# Substitutions in a minibinder directed at a Streptomycetaceae cupin

A tryptophan in a loop of the target, a cupin from Streptomycetaceae, marks a site that also spans a helix and several strands. All structures here are computed, and every effect on binding is a prediction rather than a measurement.

Target sequence: MDWERLSERPGLDPYLQELALFLDAHFARTFGLLWPENDPVVPLDAGGSPDAALAAYVATGLTALLGWKVAHATGARPPSGHVLVIQSAGSSHWTVLSPGDVAAEVSTLSGEALYLPSGCRSSAVHSDDARHVILVVTDPEEGPPAPPAAPAADGLQG

Starting binder, 66 residues: RRRPPREIRASSPRADGTTARAIFYVRQFVDEAGRFRVEVEAEFEDPNHPPLRRRFEYFASLSDRR

Folding the sequences together gives this model.
Amino acid sequence: MDWERLSERPGLDPYLQELALFLDAHFARTFGLLWPENDPVVPLDAGGSPDAALAAYVATGLTALLGWKVAHATGARPPSGHVLVIQSAGSSHWTVLSPGDVAAEVSTLSGEALYLPSGCRSSAVHSDDARHVILVVTDPEEGPPAPPAAPAADGLQG
Amino acid sequence: RRRPPREIRASSPRADGTTARAIFYVRQFVDEAGRFRVEVEAEFEDPNHPPLRRRFEYFASLSDRR
């Protein structure tokens, strides 16, 4: 798929489709780590940093694919609620604390994404060149039902 | 599609002061039906019992959203 077709129809980007599916599978259930098969094909725009361009691209694409509100978090404070972290450069090592006092350790390499549901807390140690794009995700319907196909412990809460 | 599994280590404190630990080996991929699948093999460590292994999976599809 060439750049011109993707710039006209961003929902066709396999990266965005995979990220949307990843988010749908984990939303309001458990944290998740995505190591995507594809790099995003971000349209080139005048001005702006690469991270701002990526953030806008992902926010717009995920909003369109999921019908949720997805917005770039630009403040210095960590956002609350459901959070998607994209490691845009370098690497980070996270400790994710889920409800029930379960602590998990996960690493994000450049290009990977970490989803943190509402109620999870995290801390991290970053490489010197680490950069992140932080997105806040809101489902106006208040999350999915609790299906039996995804056990509450997703292994990581047990 | 083949991706290497990823290890995620987890722990939880117990009331007796010991720590329960687990290693999750996670695979993820989009299957032929277009669903995002996650397969997890969990290995639980408890000093008073033999290691326990458990496998489970889940998936999502954009057509199933409401």

The binder's first strand pairs with target A103 and E105, while binder R3, R6 and Q28 gather around the tryptophan, W35. Binder F36 rests against target L21, F22 and L34. Each trial alters the template, the best design so far, and is compared with it.

## Trial 1

Our model estimates that S12I + F56M + E57Y diminishes binding. Binder I12 touches target V102 as the serine does, and position 57 has no steady contact in either form. Binder M56 gives up the phenylalanine's contact with target P151, a possible cause. The template stands.

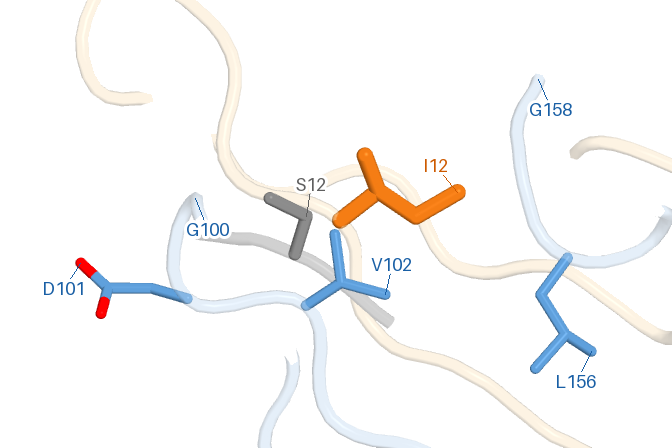
S12I near target D101 and V102, with the old side chain gray, the new one orange and target residues blue. Dashes in these pictures mark polar contacts in a single prediction; some don't hold up in repeat predictions, and the text doesn't count them.

## Trial 2

The binder is changed by R6Y + S11D + F36L, and severe impairment is predicted. The variant has no reliable placement on the target. Tyrosine cannot reproduce binder R6's salt bridge to target E112, and leucine is smaller than F36, but no single cause can be assigned.

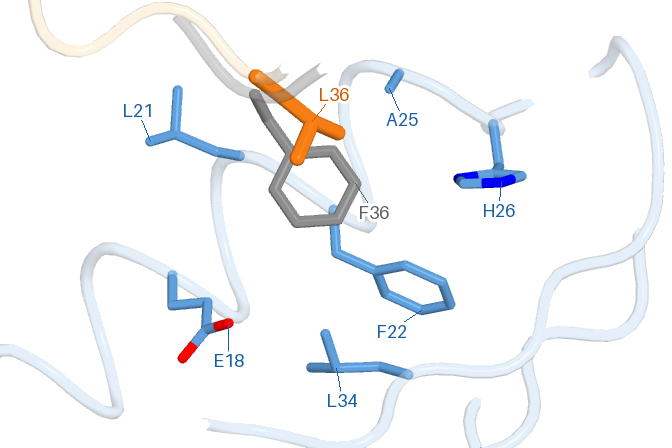
F36L, overlaid on the template's pose, near target L21, F22 and L34.

## Trial 3

What F56M + A60F produces is much weaker predicted binding. In the binder's helix, M56 again loses target P151, and F60 touches only target A25, whereas alanine also meets D24. Binder Y58 loses its hydrogen bond to target H26, suggesting that the bulky ring may unseat the helix.

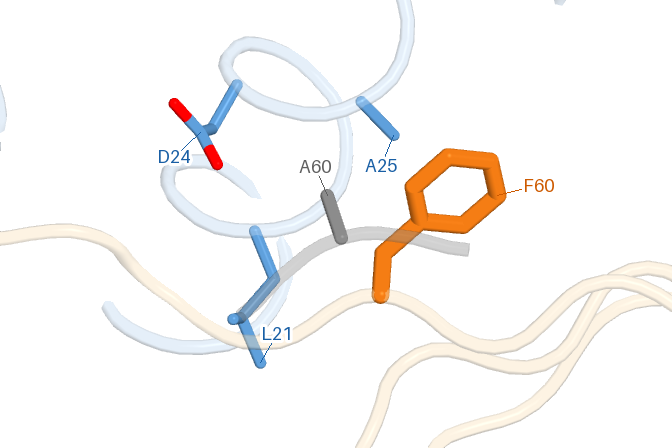
A60F beside target L21, D24 and A25.

## Trial 4

R55A is estimated to boost binding. The arginine, in the binder's helix, has no steady partner, whereas alanine sits against target V102. The pose shifts: binder L52 also reaches V102, and binder R6 and S12 gain hydrogen bonds to the backbone of target S107 and D101, although a few contacts are lost. Removing a long, charged side chain plausibly lets the helix settle on the nonpolar valine. This variant becomes the template.

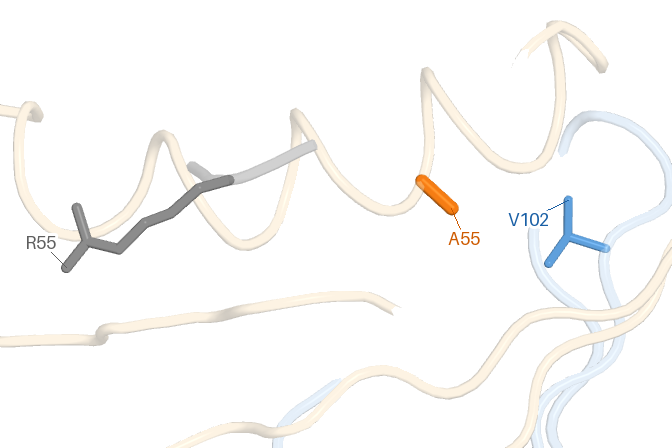
R55A beside target V102, with the old binder overlaid on the new pose.

## Trial 5

The template receives F59L, with no net effect predicted. Binder F59 lies against target T30 and F31, while leucine only grazes T30. Binder R3 also loses its salt bridges to target E18 and E37, so neither these nor the ring appears essential. The template is retained.

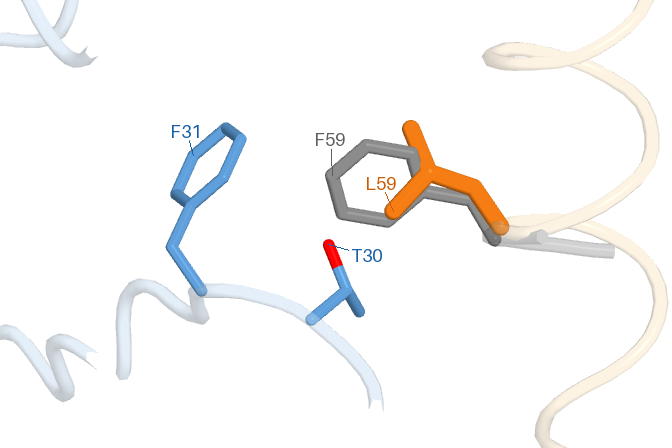
F59L near target T30 and F31.

## Trial 6

R3M + F36L + L62M yields far weaker predicted binding, and no dependable pose emerges. In the template, binder R3 engages target W35 and nearby glutamates, F36 covers the target helix, and L62 meets target H26, R29 and T30. F36L recurs from trial 2 and is a suspect, but is never tested alone.

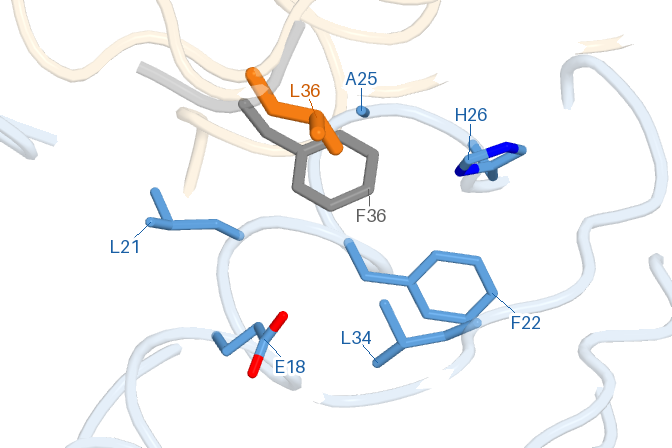
F36L, overlaid on the template's pose, among target L21, F22, A25, H26 and L34.

## Trial 7

Our model estimates that R9M leaves binding essentially unchanged, and it is not adopted. Both residues pair with target E105 through the backbone, which probably explains why the positive charge is dispensable.

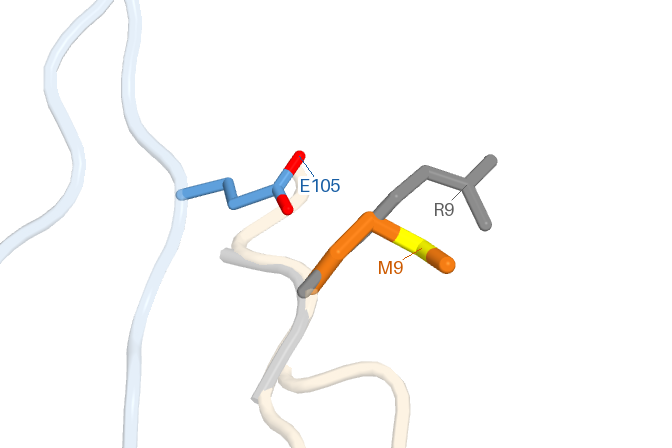
R9M beside target E105.

## Trial 8

With R9M + F36M, no net effect on binding is expected. Binder M9 preserves the strand pairing. Binder M36 keeps target L21, F22 and A25 but relinquishes H26 and L34, so a flexible nonpolar chain seems sufficient for this patch. The template stays.

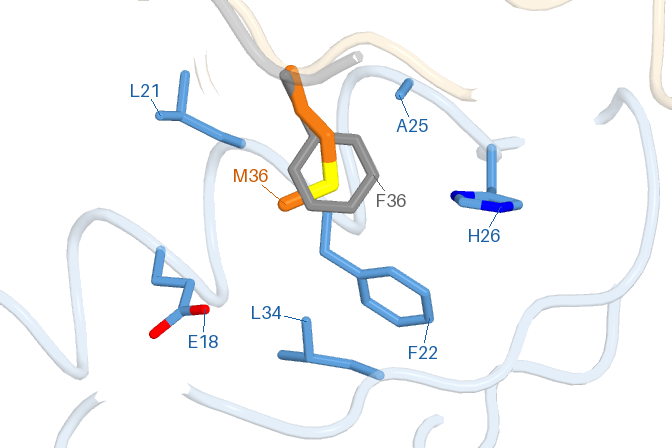
F36M among target L21, F22, A25, H26 and L34.

## Trial 9

What Q28R + V30L + L62N produces is a steep fall in predicted binding, with no trustworthy pose. In the template, binder Q28 hydrogen-bonds to the backbone of target L33, V30 touches target L21, and L62 lies by target H26. Added charge, added bulk or lost nonpolar surface could each be responsible.

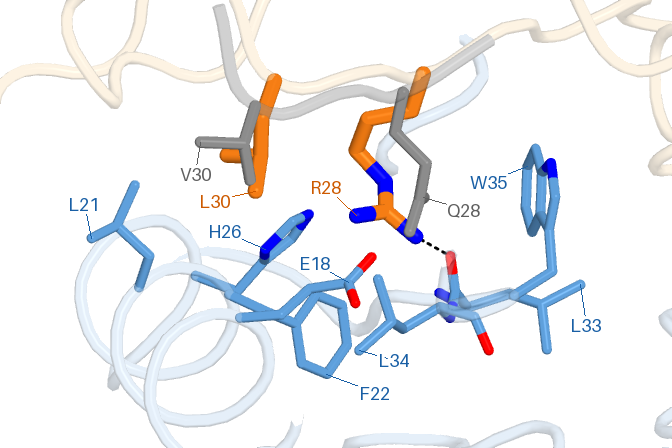
Q28R + V30L near target L21, L33, L34 and W35.

## Trial 10

F36I is estimated to diminish binding sharply. Isoleucine touches target E18 and L21, abandoning the F22, A25, H26 and L34 contacts of phenylalanine. Since methionine is tolerated, hydrophobicity alone seems insufficient: the shorter, branched chain probably cannot reach across the patch.

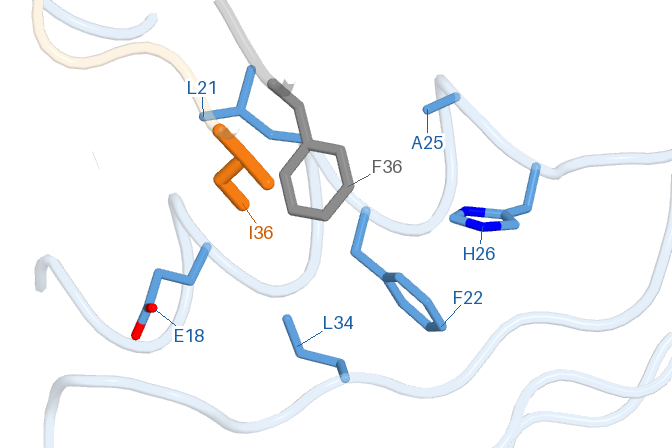
F36I near target E18, L21, F22 and A25.

## Trial 11

The binder is changed by R3H + R6H + Q28M, and predicted binding stays about level. Binder H3 loses the salt bridges but still touches target W35, and H6 replaces the salt bridge to target E112 with a hydrogen bond. Binder M28 moves from target L33, L34 and W35 to F22 and H26. These exchanges may offset one another, and none is kept.

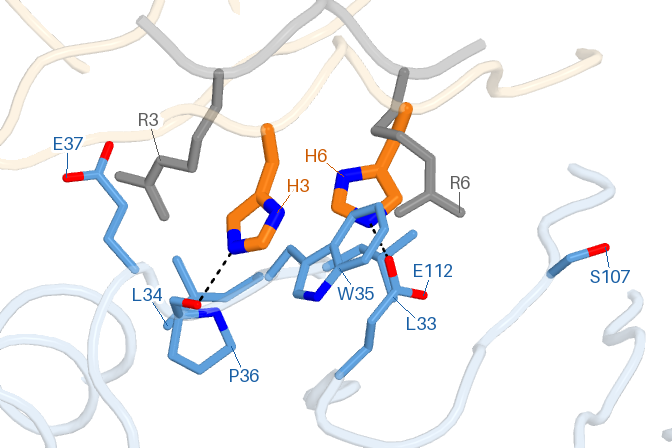
R3H + R6H around target W35, E37 and E112.

## Trial 12

E7R + R27K gives much weaker predicted binding and no convincing pose. Binder E7 only brushes target E105, and R27 has no steady partner, so the contacts do not explain this result.

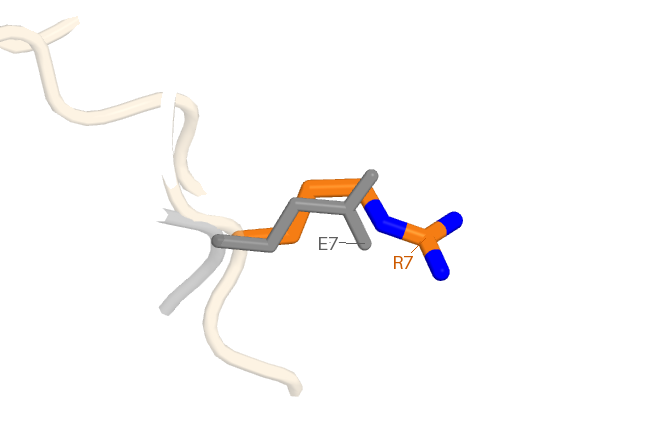
E7R, overlaid on the template's pose, with no target residue close enough to be drawn.

## Trial 13

Our model estimates that A10R + P51N + F59E reduces binding. Binder R10 makes firmer contact with target A104, but N51 loses proline's light touch on target G100 and V102, and E59 leaves target T30 and F31. The pose shifts, undoing the S12 and L52 contacts gained in trial 4, which may account for the decline.

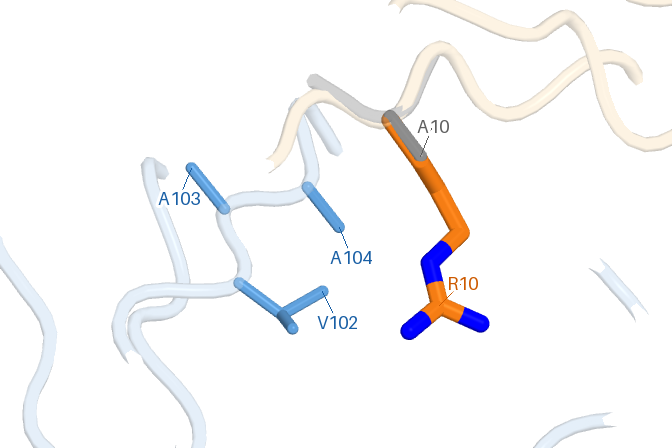
A10R beside target V102, A103 and A104.

## Trial 14

R9Y + A10L + Q28S is introduced, and enhancement of binding is predicted. Binder Y9 maintains the pairing with target E105, and L10 rests on target A104, which alanine hardly reaches. Binder S28 gives up glutamine's hydrogen bond to target L33, while binder R3 again loses its salt bridges. Better nonpolar packing along the strand is a plausible explanation, although no substitution is isolated. All three enter the template.

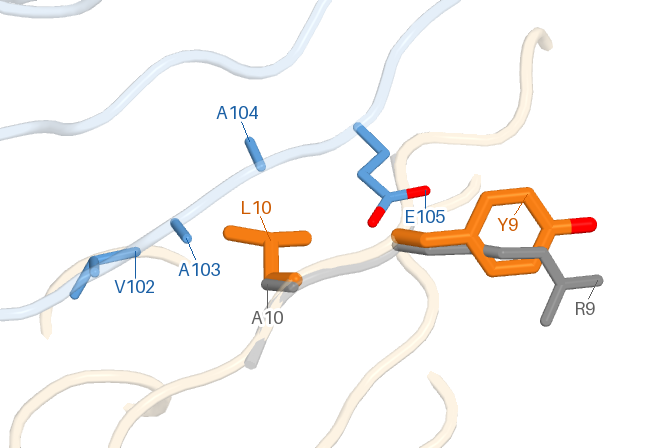
R9Y + A10L along target V102, A103, A104 and E105.

## Trial 15

What R6K + L10T produces is essentially unaltered predicted binding. Binder K6 retains the salt bridge to target E112 and the hydrogen bond to the S107 backbone. Binder T10 has only marginal contact with target A104, which cautions against crediting leucine alone for the previous gain. The template is unchanged.

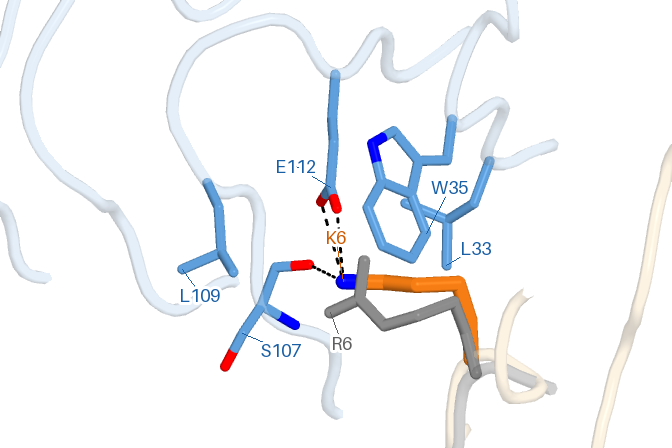
R6K near target S107 and E112.

## Trial 16

F36M + Y58D is estimated to boost binding. Binder M36 covers target L21, F22 and A25, as phenylalanine does in this template. Binder D58 largely withdraws from tyrosine's contact with target T30, and binder L62 gains target R29. The neutral result with F36M in trial 8 hints at a role for D58, perhaps through attraction to R29, but the template differs and no such salt bridge appears. Both substitutions are carried forward.

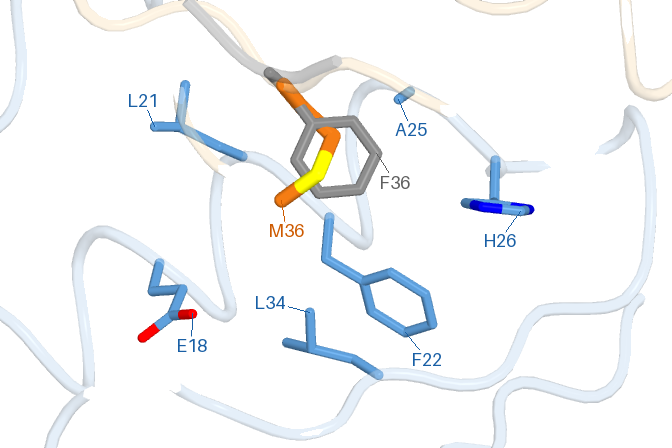
F36M against target L21, F22 and A25.

## Trial 17

The binder is changed by R35D + D58L + F59H, and a large impairment is predicted. Binder D35 loses arginine's contact with target E4, which it might repel. Binder L58 reaches target A25 and H26, while H59 leaves target T30 and F31. The pose shifts and binder M36 loses target A25, so the new packing may displace more useful contacts. The template stands.

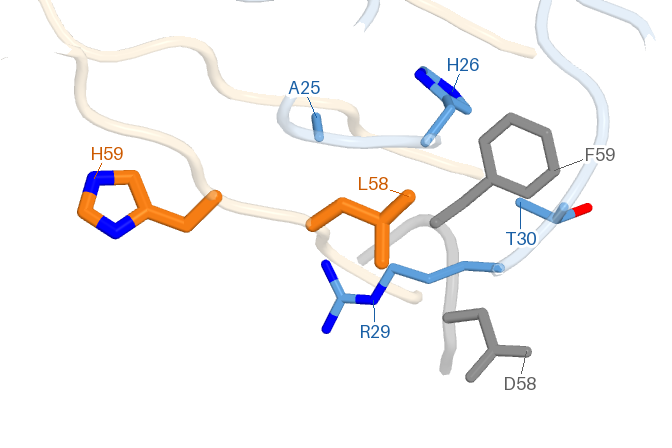
D58L + F59H near target A25, H26, R29 and T30, with the old binder overlaid on the new pose.

## The best design and what the target favors

The best design comes from trial 16 and carries R9Y + A10L + Q28S + F36M + R55A + Y58D. Its predicted binding is far better than that of the starting binder, and its interface is modeled with confidence.

Final sequence: RRRPPREIYLSSPRADGTTARAIFYVRSFVDEAGRMRVEVEAEFEDPNHPPLRRAFEDFASLSDRR

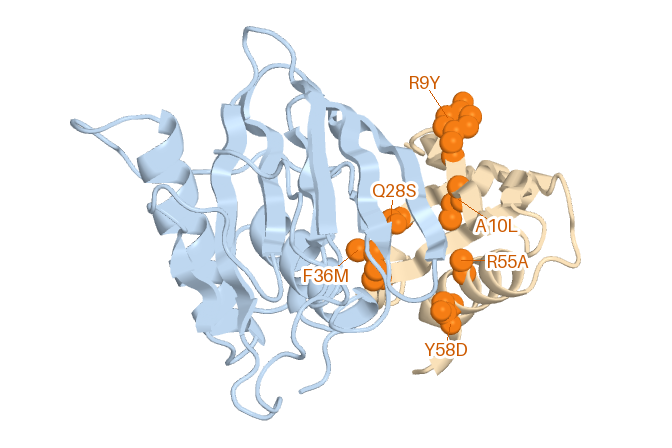
The final complex, with the target pale blue, the binder pale orange and side chains that differ from the start as orange spheres.

The predictions favor a binder strand that pairs with target A103 and E105 through positions 11 and 9, with several side chains tolerated at 9. Binder position 36 needs a nonpolar residue that reaches target L21, F22 and A25, either phenylalanine or methionine. Alanine is preferred to arginine at binder 55, with L52 lying on target V102.

Arginine, lysine or histidine at binder 6 can engage target E112, and binder 3 stays on target W35 without needing its salt bridges. The best design also places L10 on target A104, F59 on target T30 and F31, and L62 on target H26 and R29. Its small polar residues at 28 and 58 are supported only in combination with other changes.

The clearest substitution to avoid is isoleucine at binder 36. Leucine there, phenylalanine at 60, polar residues at 59 and the pair E7R + R27K also accompany weaker predicted binding, although their individual effects remain unresolved.